The target is baseplate assembly protein W, or possibly one domain of it.

Target sequence: MSGRGNTTTEPTNGVNMLGMDRNTGKPLSGVDHICQSIVDILTTPLGTRVMLPEYGSKLFDLVDNPTDPSLAMRIMMESAGAIARWEPRVRIDRINVLAVDIGKITILIIATDIETQQRLEFNNMELIF

The site combines a helix and a neighboring strand. The target helix presents three methionines (M73, M76 and M77), the small residues A80, G81 and A84, and the charged R74 and R85. The strand runs from I92 to V97.

The binder is a 67-residue, three-helix miniprotein.

Starting sequence: DEELTKKELKELMKRIAEFFGLYIDEEYLDKQVEKISKALGSPEKIRKFIRELEAEFEEQKEAIEAR

A model of the two together, with the target as the first chain:
């Protein structure tokens, strides 16, 4: 009996990154580049890039207030806005905040690659601050 | 009135989602409104949150449209 862990390693949408651990992570494809871009945008505090002080997002400031009852909504809005400003290859279709922990946000993002029309599903994106 | 402020919050969240083209499940939206309302505990705090959220939304909207 197989556990369905056949390394069906061809994620196009919403699936695991292929082979990350093996070769120290040359990710597979344009999807992986978009994922890294989104993570970079969301985890980069505003003002960090000298030549582009508006690059990034305010999520770093939000994670400082883990007791804020509106945190999920603020994370959703800030994420949508930051990605809209800085990642033009995708249109965001859905954002759900799954968990907020000390220095970490776990988020679900569903997007569409505008050029390829590929549906991109990041079901468990971990943002480390 | 607590029910009125919850309705205002929900409508604002729907406007934000519409602007960004985001799908938000209605049940999830209702849960978030209830969660925020219970945690804030008073209509006045909910109105303050609405004003803050609206201001943040307008700032983001202008940043995107001014590109």
């Amino acid at each position: 009996m197989s556990g369905r862990g056949n390394t069906t390693t061809e994620p196009t949408n919403g699936v695991n990154m292929l082979g990350m651990d093996r070769n120290t992570g040359k990710p597979l494809s344009g999807v992986d580049h978009i994922c890294q871009s989104i993570v970079d945008i969301l985890t980069t505090p505003l003002g960090t890039r000298v030549m582009l002080p508006e690059y990034g997002s305010k999520l770093f400031d939000l994670v400082d207030n883990p007791t804020d009852p509106s945190l999920a909504m603020r994370i959703m809005m800030e994420s949508a806005g930051a990605i809209a400003r800085w990642e033009p290859r995708v249109r965001i279709d859905r954002i759900n905040v799954l968990a907020v922990d000390i220095g970490k946000i776990t988020i679900l993002i569903i997007a569409t690659d505008i050029e390829t029309q590929q549906r991109l599903e990041f079901n468990n994106m971990e943002l480390i601050f | 009135d607590e029910e009125l402020t919850k309705k205002e919050l929900k409508e604002l969240m729907k406007r934000i989602a519409e602007f960004f083209g985001l799908y938000i499940d209605e049940e999830y939206l209702d849960k978030q409104v209830e969660k925020i309302s219970k945690a804030l505990g008073s209509p006045e705090k909910i109105r303050k949150f609405i004003r803050e959220l609206e201001a943040e939304f307008e700032e983001q909207k202008e940043a995107i449209e001014a590109r």

All structures here are modeled, and every effect on binding is computed rather than measured. Each mutant is made from, and compared with, the best design so far, called the parent.

## Mutant 1: Q32I

Q32I, in binder helix 2, gives a predicted gain. The glutamine only grazes target A72 and M73, whereas isoleucine packs against M73. Binder L9, F49 and L53 also gain contact with that methionine, suggesting a more complete hydrophobic pocket around it. Q32I is carried forward.

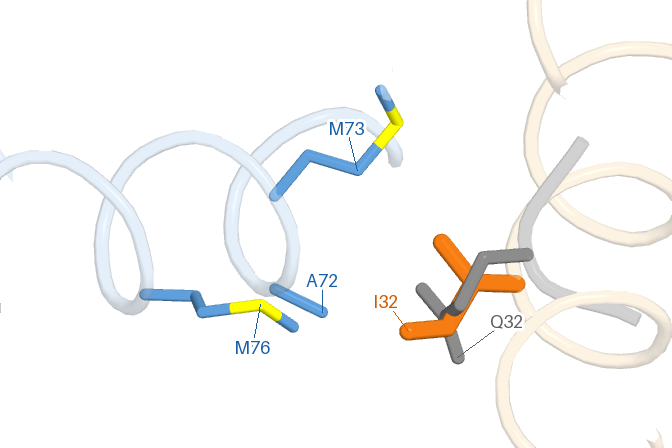
Q32I beside target A72, M73 and M76, with the old side chain gray, the new one orange and target residues blue. Only one of the repeated predictions is pictured each time, with dashes for its possible hydrogen bonds; a bond that most other predictions lack is treated as absent in the text.

## Mutant 2: Y28E

With Y28E, also in helix 2, predicted binding is greatly reduced. Tyrosine rests against target N96, but glutamate finds no stable partner. Binder L9, I32 and I36 lose target M73, although I16 gains it, so the disturbance appears to spread. The parent stays.

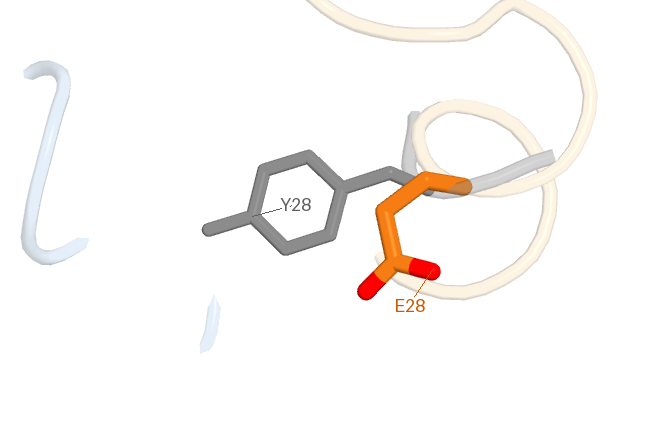
Y28E, with the old binder laid onto the new pose and no target residue close enough to draw.

## Mutant 3: F57I/Q60Y

Computed binding goes down sharply with F57I/Q60Y in helix 3. Both positions still touch target M77. Y60 hydrogen-bonds to target E78 and reaches G81, but lacks glutamine's bond to R85. Binder L9 and I32 also lose target M73. Neither replacement can be blamed individually, and both are dropped.

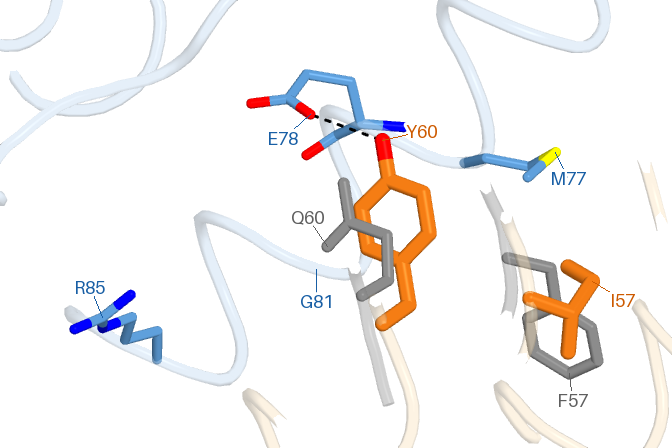
F57I/Q60Y with target M77, E78, G81 and R85.

## Mutant 4: E56F/R67Y

E56F/R67Y brings a large predicted loss. In the parent, E56 in helix 3 forms a salt bridge with target R74, and the terminal R67 hydrogen-bonds to the backbone of target A84 and R85. Removing these polar anchors may be costly, but the mutant cannot be placed reliably, so its contacts are unknown.

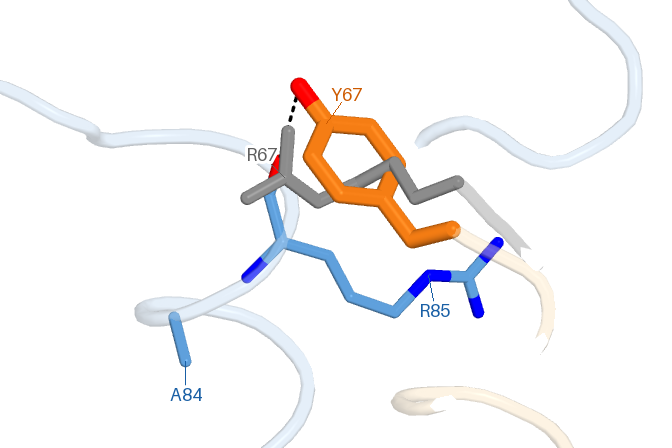
R67Y with target A84 and R85.

## Mutant 5: L22M

Predicted affinity is much higher with L22M, in the loop after helix 1. Leucine touches target M76, I92 and D93; methionine gives up M76 and adds A80 and I95. Its longer, flexible side chain probably fits better between the target's helix and strand. Binder R67 also picks up target W86. This mutant becomes the parent.

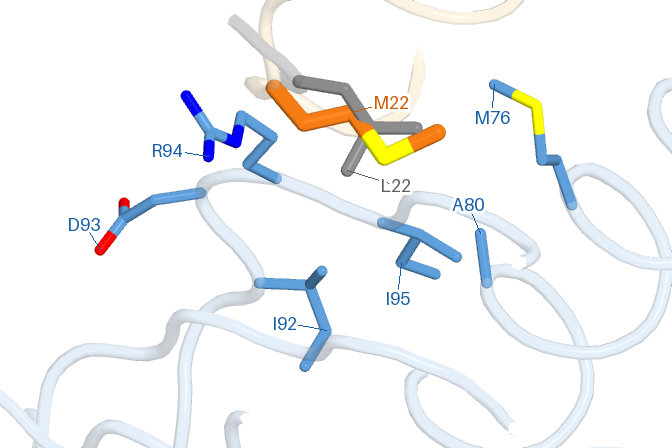
L22M among target M76, A80 and I92 through I95.

## Mutant 6: Y28E

On the new parent, Y28E is again expected to hurt badly. Here tyrosine lies against target M76 and N96 and hydrogen-bonds to the V97 backbone. Glutamate keeps none of this, and binder L9 and I32 lose target M73. The ring seems useful for spanning helix and strand.

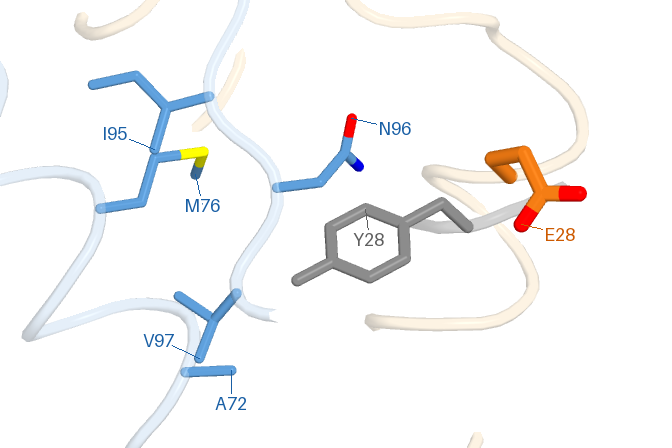
Y28E with target A72, M76, I95, N96 and V97.

## Mutant 7: I24N

The loop replacement I24N leaves predicted affinity far lower. Isoleucine leans on target M76, while asparagine makes no lasting contact. A polar amide is probably a poor substitute for a hydrocarbon beside this methionine.

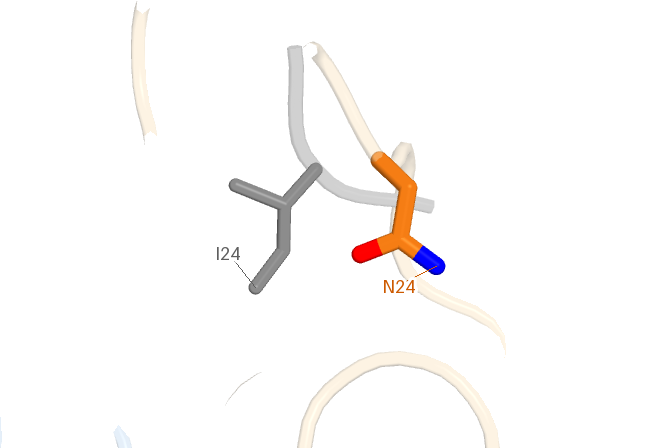
I24N, with the old binder overlaid on the new pose and no target residue near enough to show.

## Mutant 8: F49L/Q60L

Predicted binding is improved by F49L/Q60L in helix 3. L49 keeps target S70 but loses the phenylalanine's contacts with M73 and R74. L60 trades hydrogen bonds to target E78 and R85 for packing on M77 and G81, while binder L53 leaves M77. Leucine plausibly suits that nonpolar patch, though this pair cannot show which replacement helps. Both are carried forward.

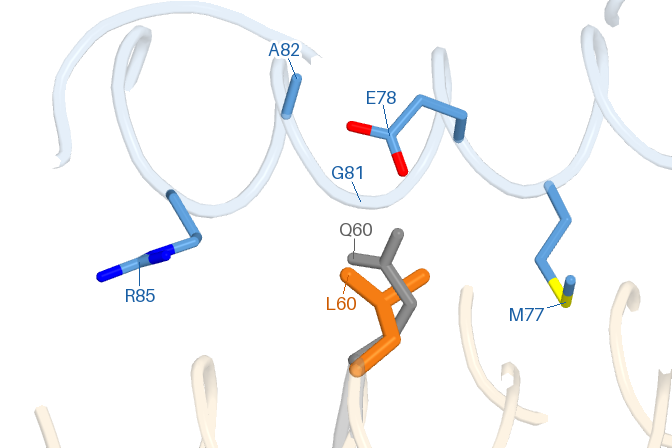
Q60L with target M77, E78, G81, A82 and R85.

## Mutant 9: M13L

M13L, in helix 1, produces a large predicted loss. Both side chains touch target M73, so the contacts do not explain the result. One possibility is that a branched side chain fits this space less well.

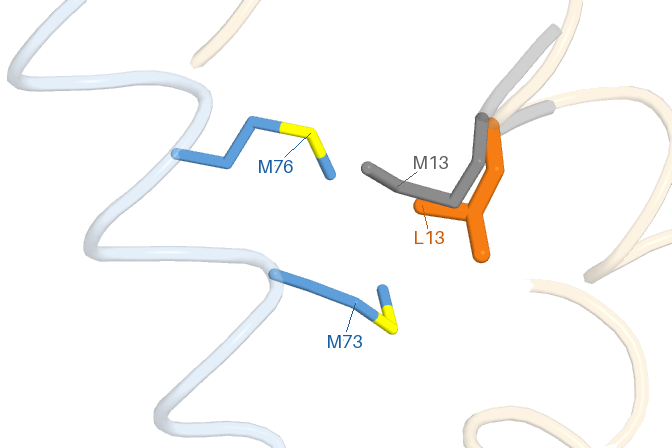
M13L beside target M73 and M76.

## Mutant 10: Y28T

Computed binding goes down with Y28T. Threonine loses the packing on target M76 and N96 and the hydrogen bond to V97, probably because it is too short to reach. Binder I24 and F57 also slip off target M76 and M77, respectively.

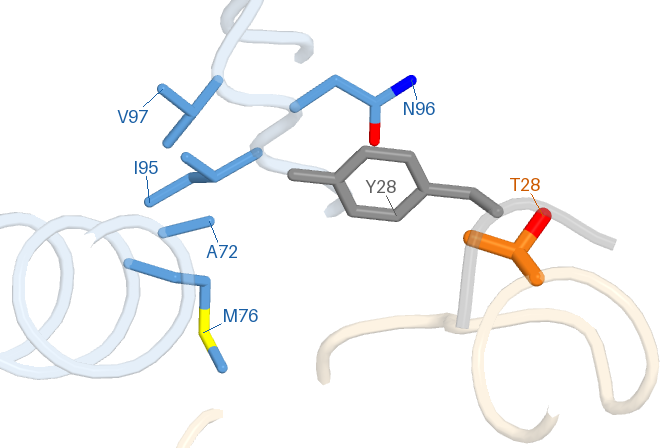
Y28T with target A72, M76, I95, N96 and V97.

## Mutant 11: I16D

I16D, in helix 1, leaves predicted binding essentially unchanged. Aspartate touches target M77 as isoleucine does, while binder M13 gains target M77 and binder M22 gains target R94. These additions may offset the cost of a charge beside methionine. The parent keeps I16.

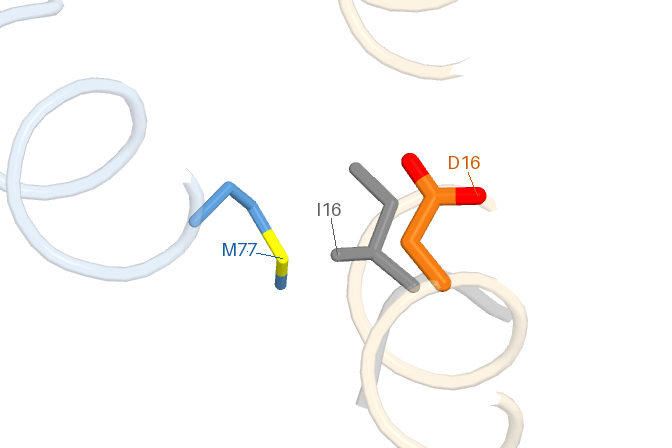
I16D beside target M77.

## Mutant 12: Y28E/I64Y

Predicted affinity is about the same with Y28E/I64Y. Position 28 loses the tyrosine's contacts, but this time glutamate forms a salt bridge with target R94. In helix 3, Y64 settles on target A84, which isoleucine only brushes. Either new contact might compensate, and the parent also differs from those of the earlier Y28E mutants. Neither replacement is kept.

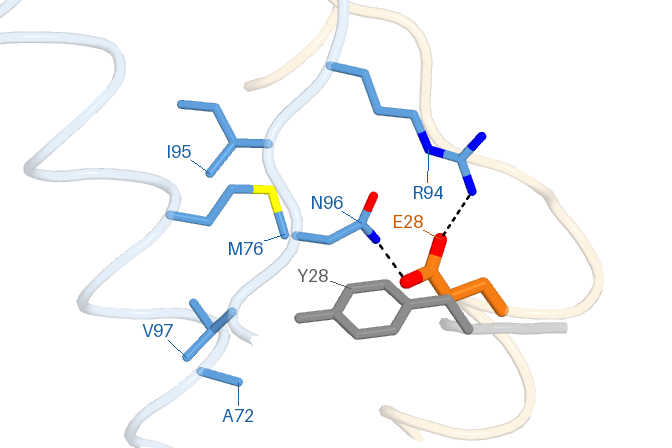
Y28E with target A72, M76 and R94 through V97.

## Mutant 13: F20Q

F20Q, in helix 1, is expected to hurt substantially. Phenylalanine covers target A80, G81 and A84, whose small size likely leaves room for a broad ring. Glutamine hydrogen-bonds to the backbone of target M77 but retains only A80 from that patch. Binder F57 and L60 lose M77 as well.

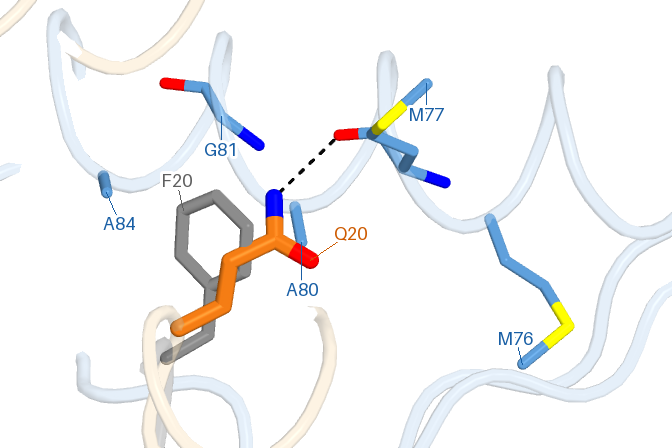
F20Q with target M76, M77, A80, G81 and A84.

## Mutant 14: Y28T/E56Q

A large predicted loss follows Y28T/E56Q. T28 again has no steady partner, and Q56 exchanges the salt bridge to target R74 for contact with M77 and a hydrogen bond to E78. Y28T alone costs less on this same parent, which suggests that the charge at position 56 matters.

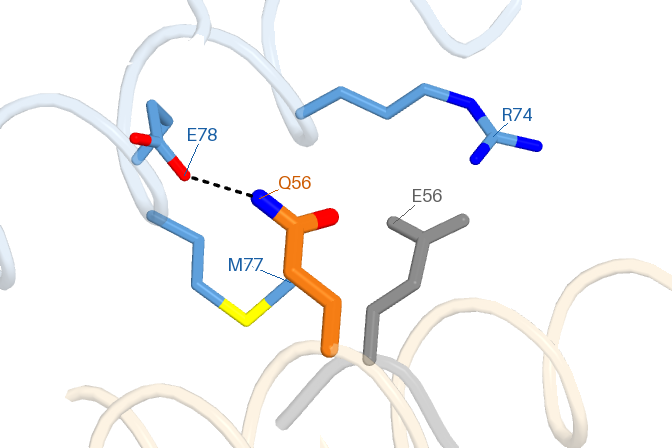
E56Q with target R74, M77 and E78.

## Mutant 15: F20L/L49F

Predicted binding is strongly reduced by F20L/L49F. L20 holds target A80 but not G81 or A84, while F49 regains M73 and R74. Binder I32, F57 and L60 lose contacts with target methionines. Poorer coverage at position 20 may contribute, but this mutant alone cannot separate the replacements.

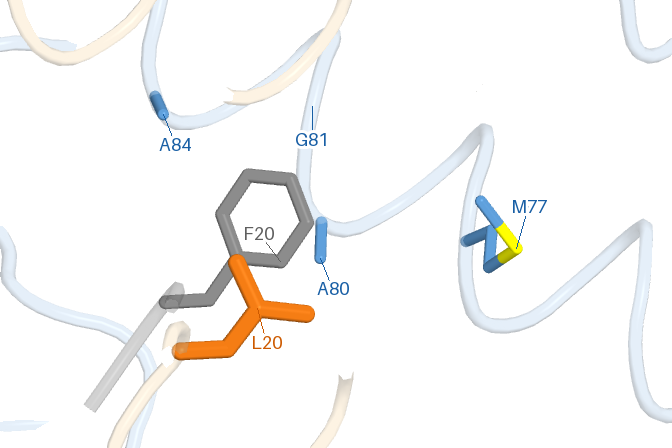
F20L with target M77, A80, G81 and A84.

## Mutant 16: M13I/E56Q

With M13I/E56Q, computed binding falls steeply. I13 still touches target M73, and Q56 lies against M77 without the R74 salt bridge. Binder L9 and I32 lose target M73, and I24 loses target M76. Branching at position 13 and lost charge at 56 are both plausible causes.

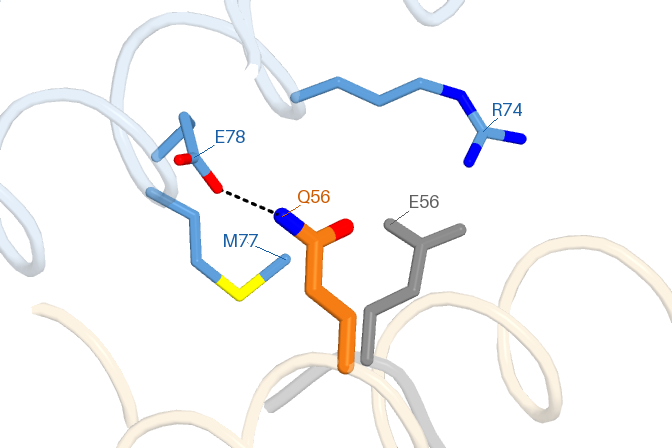
E56Q beside target R74, M77 and E78.

## Mutant 17: L49F

L49F alone lowers predicted affinity. Phenylalanine adds target M73 and R74 to leucine's S70 contact, and binder L53 regains target M77, so the contacts do not account for the loss. This reversal supports a contribution from F49L in mutant 8. Its smaller cost compared with F20L/L49F also implicates F20L in that pair.

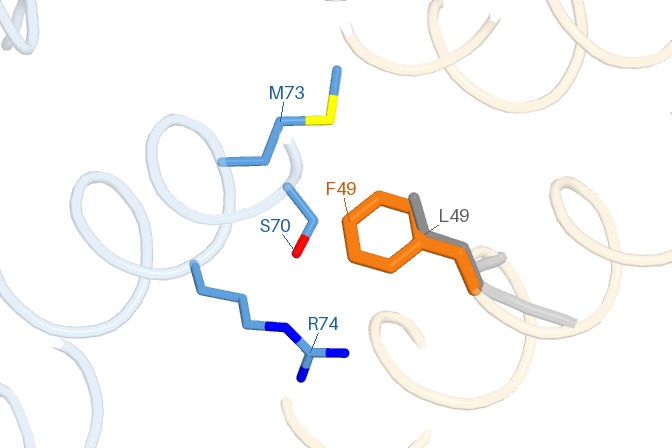
L49F with target S70, M73 and R74.

## What this target wants

The best design carries L22M/Q32I/F49L/Q60L. Its predicted binding is much improved over the start, and its interface is modeled with confidence.

Final sequence: DEELTKKELKELMKRIAEFFGMYIDEEYLDKIVEKISKALGSPEKIRKLIRELEAEFEELKEAIEAR

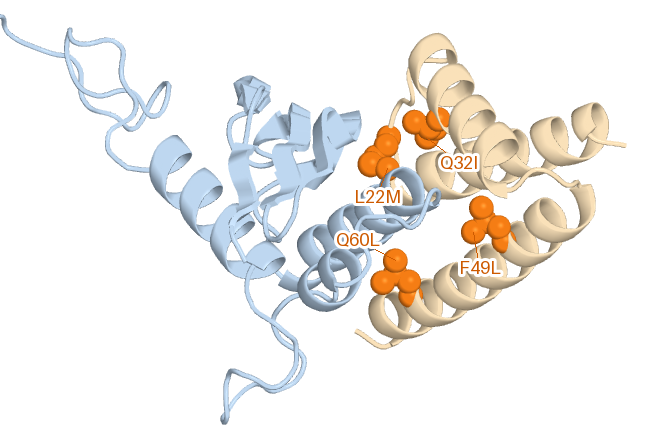
The final complex, with the target pale blue, the binder pale orange and side chains that differ from the start as orange spheres.

The predictions favor well-fitted nonpolar side chains around the target's methionines: binder M13 and I32 on M73, I24 on M76, and F57 and L60 on M77, although those last two positions are changed only in pairs. They also favor an aromatic ring at binder position 20 over target A80, G81 and A84, methionine at 22 between helix and strand, and leucine at 49 against target S70.

Polar contacts border this core. Binder Y28 bonds to the backbone of target V97 while packing on M76 and N96, and an acidic residue at 56 appears preferred opposite target R74. Binder E52 also pairs with R74, and binder Y23 makes a backbone hydrogen bond with target D93, but neither is tested.

The predictions argue against branching at 13, polar amides at 20 or 24, phenylalanine at 49, and shortening Y28 without compensating contacts. Position 16 tolerates aspartate. Throughout, side-chain shape and chemistry seem a better guide than the number of target residues touched.